# Reading substitutions in a nanobody against a bacterial anti-sigma factor antagonist

The target, a bacterial anti-sigma factor antagonist: MNLYTEYSSDRKQFIIRVKGKFDFSMVQEFRQAYSEIGEEPSIIVIDFRETEYIDSAALGMLLNMRKAIAPTKRTIQLINCRPEIRKILDISRFDKLFQID

The starting nanobody (VHH): QVQLVETGGGLVQPGGSLRLSCTASGFTGIEIFAYWVRQAPGKGLEWLSGIIPALNRPSYARSVKGRFTISRDNAKNTLYLQMNSLQPDDTAVYFCVKYYLDEEDLESYEYWGQGTQVTVSS

Predicted starting complex, target first:
Amino acid sequence: MNLYTEYSSDRKQFIIRVKGKFDFSMVQEFRQAYSEIGEEPSIIVIDFRETEYIDSAALGMLLNMRKAIAPTKRTIQLINCRPEIRKILDISRFDKLFQID
Amino acid sequence: QVQLVETGGGLVQPGGSLRLSCTASGFTGIEIFAYWVRQAPGKGLEWLSGIIPALNRPSYARSVKGRFTISRDNAKNTLYLQMNSLQPDDTAVYFCVKYYLDEEDLESYEYWGQGTQVTVSS
């Protein structure tokens, strides 16, 4: 399993940690992860600390998640991107759509 | 007026090749990425391939890797899918999908073409 979920200690954040290649092979796991979010978290965090690769499928998965959770009005943060991952997000203008830390 | 138009479908024998084209017109936002997807008769949608235009960087579903190649021609504003070694189970309607960022409202928008039929039959 290269995709892990947890709540923060105060349960205000739901954290999805992505390890390795974030590509179409993770689409079902990723969809299931954000389908599991309970009522408590107001912030959803995607943690890319261990992510080595993203592609167009990954960008689509992020946009689909953003659309799916839009009715709940939760914020989405993308954190701990390696420089090469951050460059892809920036070139694709994801800084306009997500909070990237 | 925005449009995506797919062309290049048709009837081909098993083992044959086709090149699909998707030409965009009327768009003013920033293209974030684009895909090819297909829908076989009575089936759901299947993602096949995508590309990030700014990096010219393709990716492929396992089912088509090695047989299909996605590419772009920026001067013609056209996305391509080269399909080789076609088999009967590749028979489907093929769609071009593009995501654009509208810089005024800072939202992404998904656009679809009308689709082009590919039939692989002896």

The site on the target is mostly helical. One part runs from the loop residue Asp55 through Ser56, Gly60 and Leu63 to Lys67, and another includes Ile88, Ile91, Arg93, Lys96 and Leu97. Numbering is sequential along each chain and follows no antibody scheme.

Every structure and binding change here comes from computation, and none is an experimental observation. Each mutant is compared with the parent sequence, the best design up to that point.

## I51N

What happens when Ile51 in the binder's CDR2 becomes a polar asparagine?

Result: I51N comes out behind in the prediction and is set aside. Ile51 makes a backbone hydrogen bond to target Ser56, whereas Asn51 only grazes that residue. The isoleucine side chain may help hold the backbone in position.

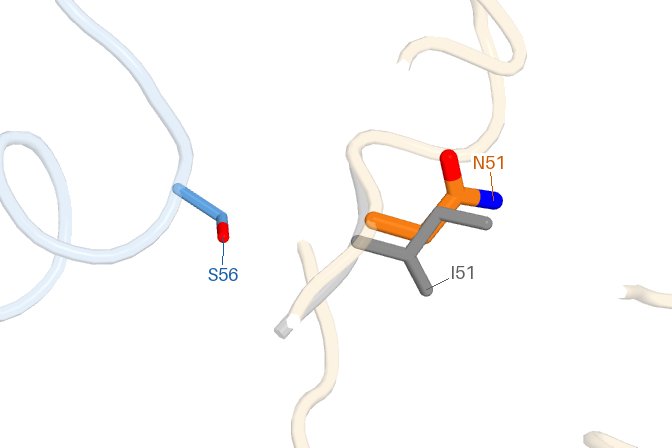
I51N is shown near target Ser56, with the old side chain in gray, the new one in orange and the target in blue. Only one of the repeated predictions is pictured each time, with dashes for its possible hydrogen bonds; only those that persist from model to model count as bonds in the text.

## S59K

How does a long, positively charged lysine fare in place of CDR2's Ser59?

Result: Computed binding drops sharply with S59K, so serine stays. Ser59 hydrogen-bonds to target Asp55 and Ser56. Lysine cannot be placed reliably in the model, so crowding is only a possible explanation.

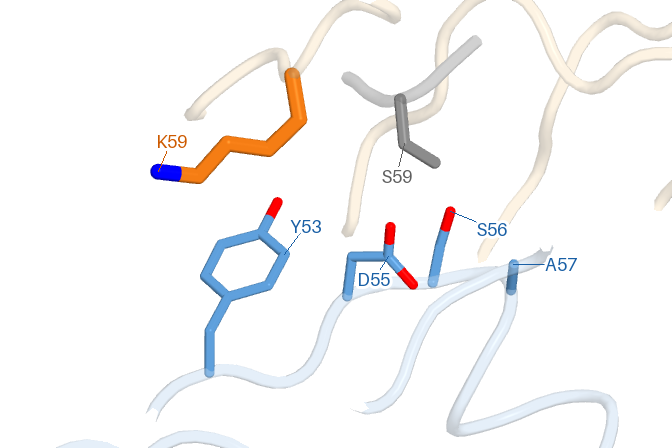
S59K is shown with target Tyr53, Asp55, Ser56 and Ala57.

## P58L

What follows if the binder's neighboring Pro58 becomes leucine?

Result: P58L is expected to be a weaker binder and is dropped. Proline just brushes target Tyr53, and leucine finds no lasting contact. The backbone bond from binder Ile51 to target Ser56 also disappears, suggesting that proline's rigidity supports this stretch of CDR2.

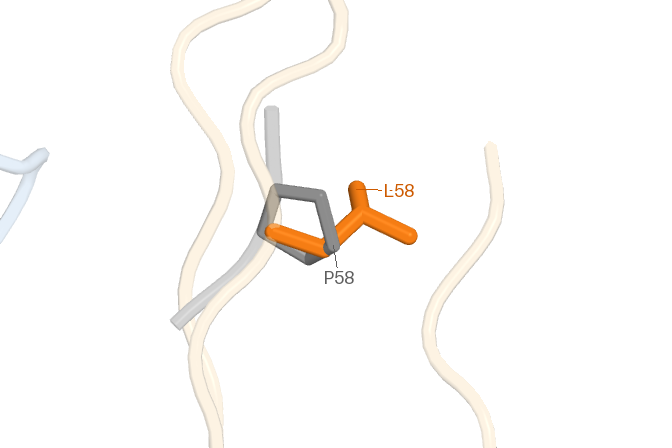
P58L is shown with no target residue near enough to draw.

## I32L

Does it matter whether position 32 in CDR1 holds isoleucine or its isomer, leucine?

Result: I32L comes out ahead in the prediction and joins the parent sequence. Ile32 rests against target Ser92 and Phe94, while Leu32 lies against Arg93. Binder Phe33 now reaches target Phe94, and binder Tyr35 gains a hydrogen bond to the backbone of target Gly60. Moving the side chain's branch point may let these neighbors settle more closely.

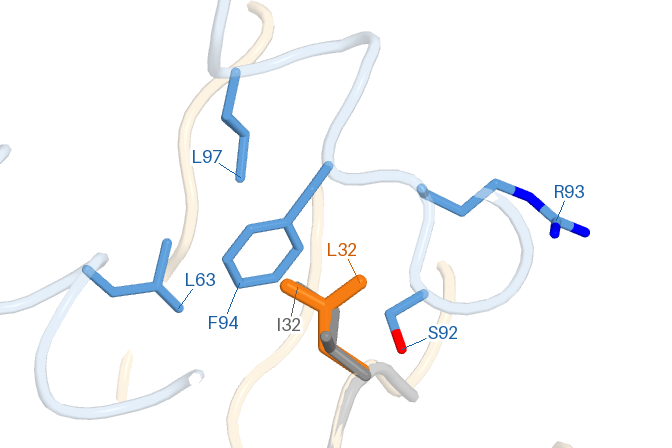
I32L is shown among target Leu63, Ser92, Arg93, Phe94 and Leu97.

## Y99A

What is the effect of exchanging Tyr99 in CDR3 for alanine?

Result: Y99A falls far behind in the prediction, and tyrosine is retained. Its ring lies against target Leu63, which alanine hardly reaches. Binder Tyr35 also loses its contacts with target Ser56 and Ala57. A methyl group probably leaves too much of this hydrophobic surface uncovered.

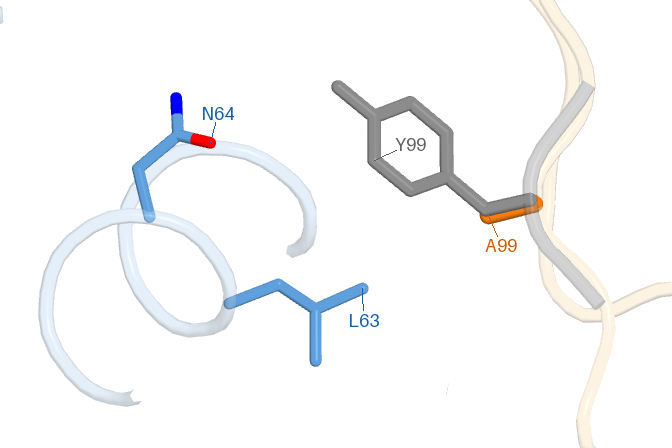
Y99A is shown beside target Leu63 and Asn64.

## F33L

How does the interface respond when CDR1's aromatic Phe33 becomes leucine?

Result: Computed binding goes up, and F33L is carried forward with I32L. Phe33 contacts target Leu59, Gly60, Leu63 and Phe94; Leu33 contacts Ser56, Leu59 and Leu63. New hydrogen bonds link the binder's Gly50 backbone to target Ser56 and binder Tyr99 to target Asn64, while binder Glu110 forms a salt bridge with target Lys67.

Some contacts go, including the hydrogen bond from binder Ser59 to target Asp55. On balance, the smaller hydrophobic side chain seems to seat the nanobody better against the helix.

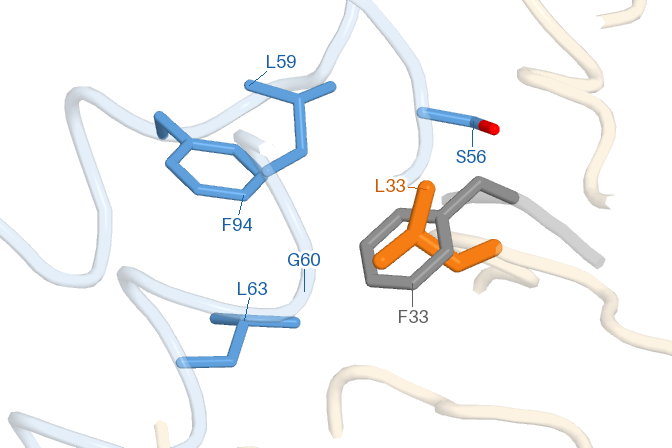
F33L is shown with target Ser56, Leu59, Gly60, Leu63 and Phe94.

## S59Q

What does an uncharged glutamine do in place of binder Ser59?

Result: S59Q is expected to be a much weaker binder and is not kept. Like serine, glutamine touches target Asp55 and hydrogen-bonds to Ser56, and it even adds a bond to the Ser56 backbone. However, binder Tyr35 loses its own bond to that backbone, and binder Leu33 loses contact with target Ser56 and Leu63. Together with S59K, this suggests that long side chains fit poorly here.

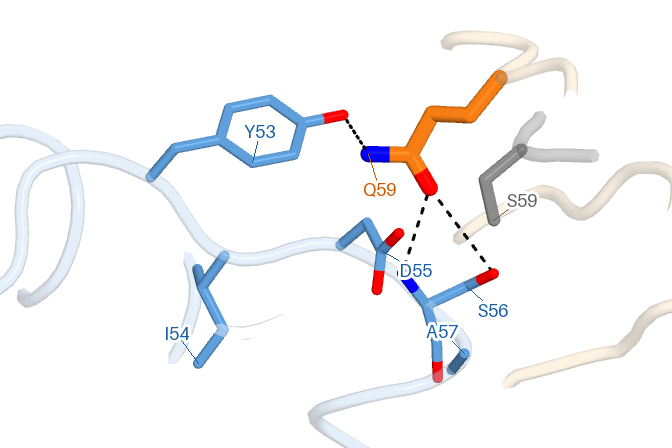
S59Q is shown with the target stretch from Tyr53 to Ala57.

## G50K

What happens when Gly50 in CDR2 acquires a lysine side chain?

Result: With G50K, computed binding goes down steeply, so glycine remains. Gly50 bonds to target Ser56 through its backbone. The model gives no dependable placement for lysine, although so close an approach plausibly leaves it little room.

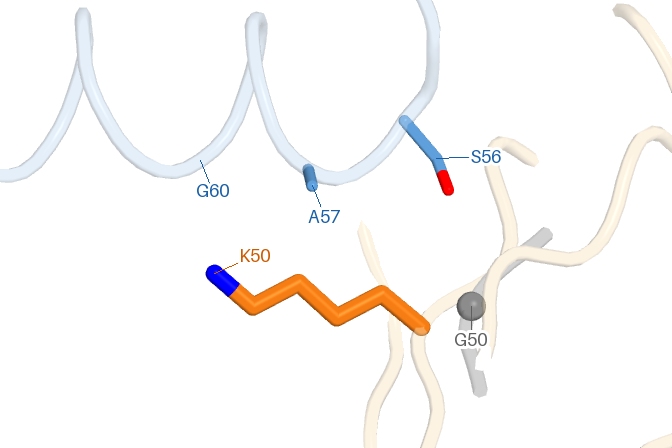
G50K is shown near target Ser56, Ala57 and Gly60.

## Y99W

How does tryptophan compare with tyrosine at binder position 99?

Result: Y99W is about level in the prediction, and the parent sequence stands. Tryptophan keeps the contact with target Leu63 and reaches Lys67, but gives up the hydrogen bond to Asn64. Binder Tyr35 loses contacts here too, so the contrast with alanine probably reflects the value of a large ring over target Leu63.

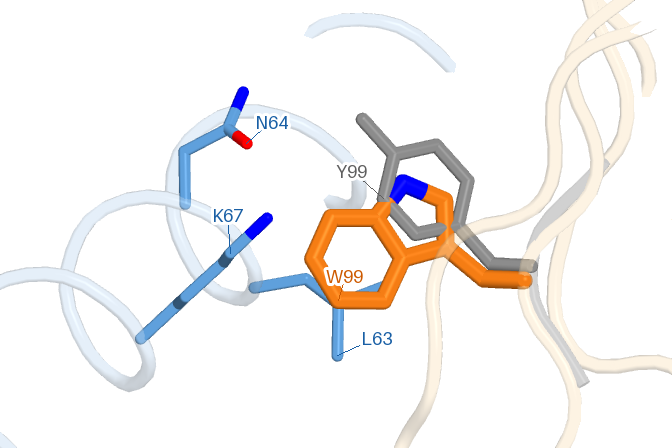
Y99W is shown with target Leu63, Asn64 and Lys67.

## E107D

What changes when Glu107 in CDR3 is shortened to aspartate?

Result: Computed binding is essentially unchanged by E107D, which is not adopted. Both acids form a salt bridge with target Arg66. Aspartate adds one to target Lys67, but binder Glu110 loses its bridge to that lysine, and binder Leu33 leaves target Leu63. The gains and losses may simply cancel.

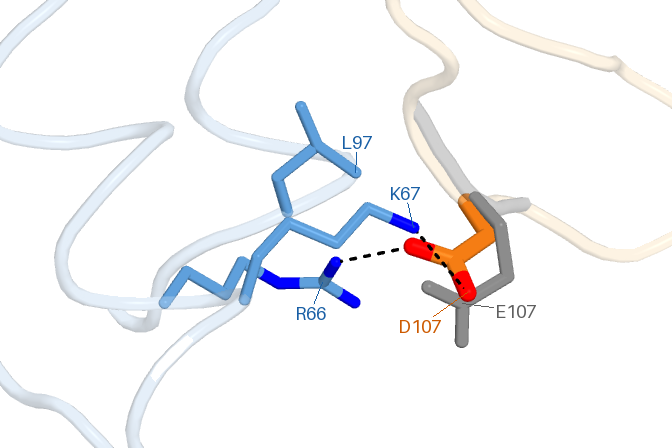
E107D is shown with target Arg66, Lys67 and Leu97.

## R57A

Where does replacing CDR2's Arg57 with alanine leave the design?

Result: R57A is expected to bind about as well as the parent sequence, which keeps arginine. Arg57 hydrogen-bonds to the backbone of target Ile54, while alanine has no persistent contact. That bond appears to add little, perhaps because water can satisfy the same groups.

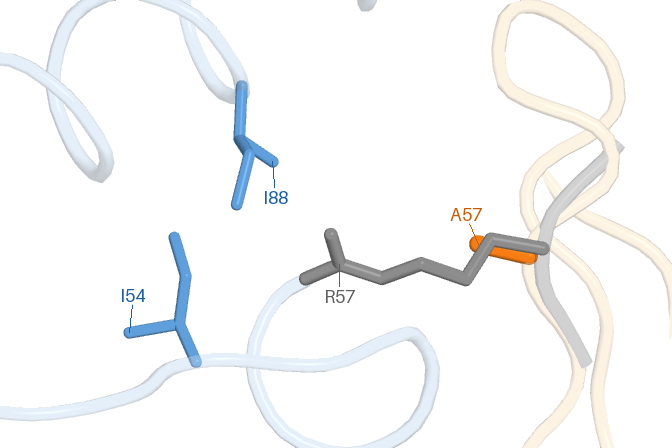
R57A is shown with target Ile54 and Ile88.

## Y35F

What comes of removing the hydroxyl from CDR1's Tyr35, leaving phenylalanine?

Result: The prediction puts Y35F roughly even, and tyrosine stays. The hydrogen bonds to the backbone of target Ser56 and Gly60 vanish, but phenylalanine rests against both residues. Burying a hydroxyl costs its interactions with water, which may explain why the ring alone does as well.

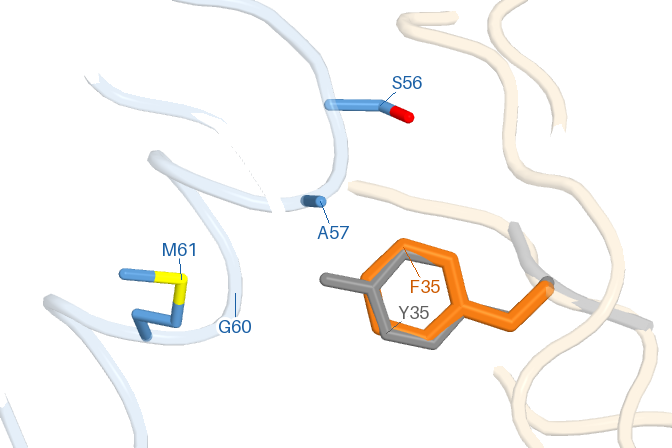
Y35F is shown with target Ser56, Ala57, Gly60 and Met61.

## G50Y

How does an aromatic tyrosine fare in place of binder Gly50?

Result: G50Y comes out far behind in the prediction and is discarded. Tyrosine preserves the backbone bond to target Ser56 and adds packing against Phe24, Ser56, Ala57 and Gly60. Other binder residues gain contacts too, but Leu33 and Tyr35 lose theirs with target Ser56. As with lysine, bulk here probably disturbs the surrounding fit, however many contacts it brings.

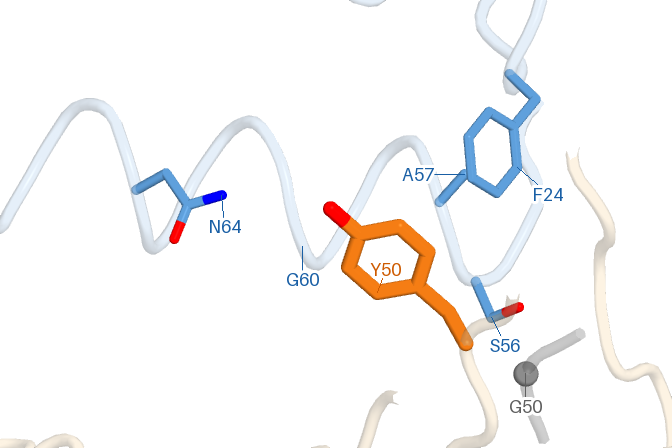
G50Y is shown among target Phe24, Ser56, Ala57, Gly60 and Asn64.

## L101V

What is the effect of valine in place of CDR3's Leu101?

Result: L101V is predicted to be a far weaker binder, so leucine is retained. Leu101 spans target Lys96 and Leu97, whereas valine reaches only Leu97. Binder Tyr35 also stops packing against target Ser56. Shorter reach is a likely factor, though these modest changes do not fully explain so large a drop.

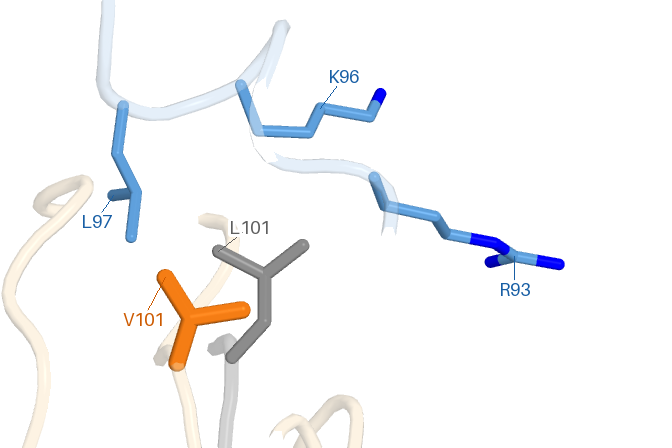
L101V is shown with target Arg93, Lys96 and Leu97.

## L33G

What happens if binder position 33 shrinks again, from leucine to glycine?

Result: Computed binding falls a long way with L33G, and leucine stays. Glycine holds none of leucine's contacts with target Ser56, Leu59 and Leu63, and binder Tyr35 loses its hydrogen bonds. Binder Leu32 and Ser108 pick up target Leu63, apparently without making up the loss. Position 33 seems to suit a medium-sized hydrophobic group.

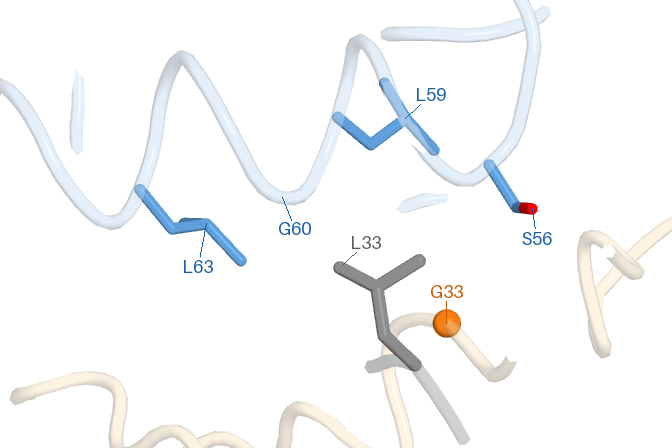
L33G is shown with target Ser56, Leu59, Gly60 and Leu63.

## P53I

What follows when Pro53 in CDR2 becomes isoleucine?

Result: P53I is expected to be a stronger binder and enters the parent sequence. Neither residue holds a stable contact with the target, so the effect is probably indirect, perhaps through loop shape. In CDR3, Leu101, Leu106 and Ser108 gain contacts with target Arg93, Lys96 and Leu63, respectively. Meanwhile binder Leu33 leaves target Leu63, and binder Glu110 loses its bridge to target Lys67.

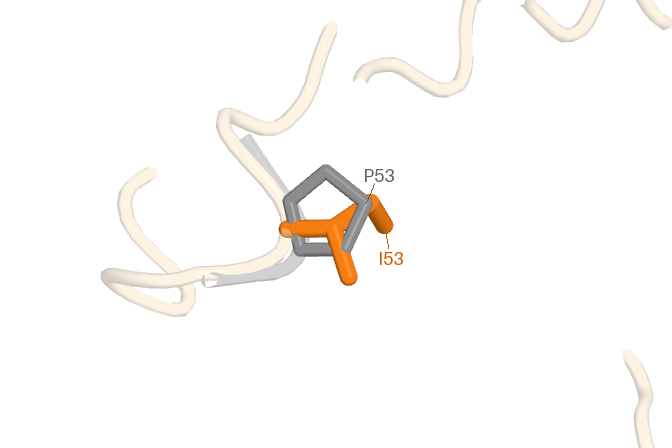
P53I is shown with no target residue close enough to appear.

## The design with I32L, F33L and P53I

The best design overall carries these three substitutions. It comes out far ahead of the start in the prediction, and its interface is modelled with confidence.

Its sequence: QVQLVETGGGLVQPGGSLRLSCTASGFTGIELLAYWVRQAPGKGLEWLSGIIIALNRPSYARSVKGRFTISRDNAKNTLYLQMNSLQPDDTAVYFCVKYYLDEEDLESYEYWGQGTQVTVSS

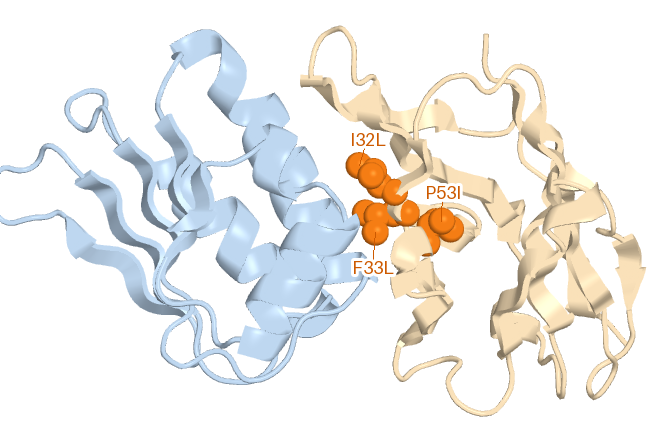
The whole final complex is shown with the target in pale blue, the binder in pale orange and the I32L, F33L and P53I side chains as orange spheres.

## What this target wants from a binder

The predictions favor well-sized hydrophobic side chains over the target's helices. On the binder, that means leucine at 33 against target Ser56 and Leu59, a large aromatic at 99 against target Leu63, and leucine at 101 against target Arg93, Lys96 and Leu97. Trimming below these sizes is strongly disfavored.

Near target Asp55 and Ser56, the predictions favor keeping binder Gly50 and Ser59 small and avoiding bulky replacements. They also prefer binder Leu32, Ile51, Ile53 and Pro58, which may act mainly by positioning other residues.

The binder's Tyr35 hydroxyl, its Arg57 side chain and the length of its acid at 107 each matter little to computed binding. Against this target, the overall fit appears to be a better guide than any single added hydrogen bond or salt bridge.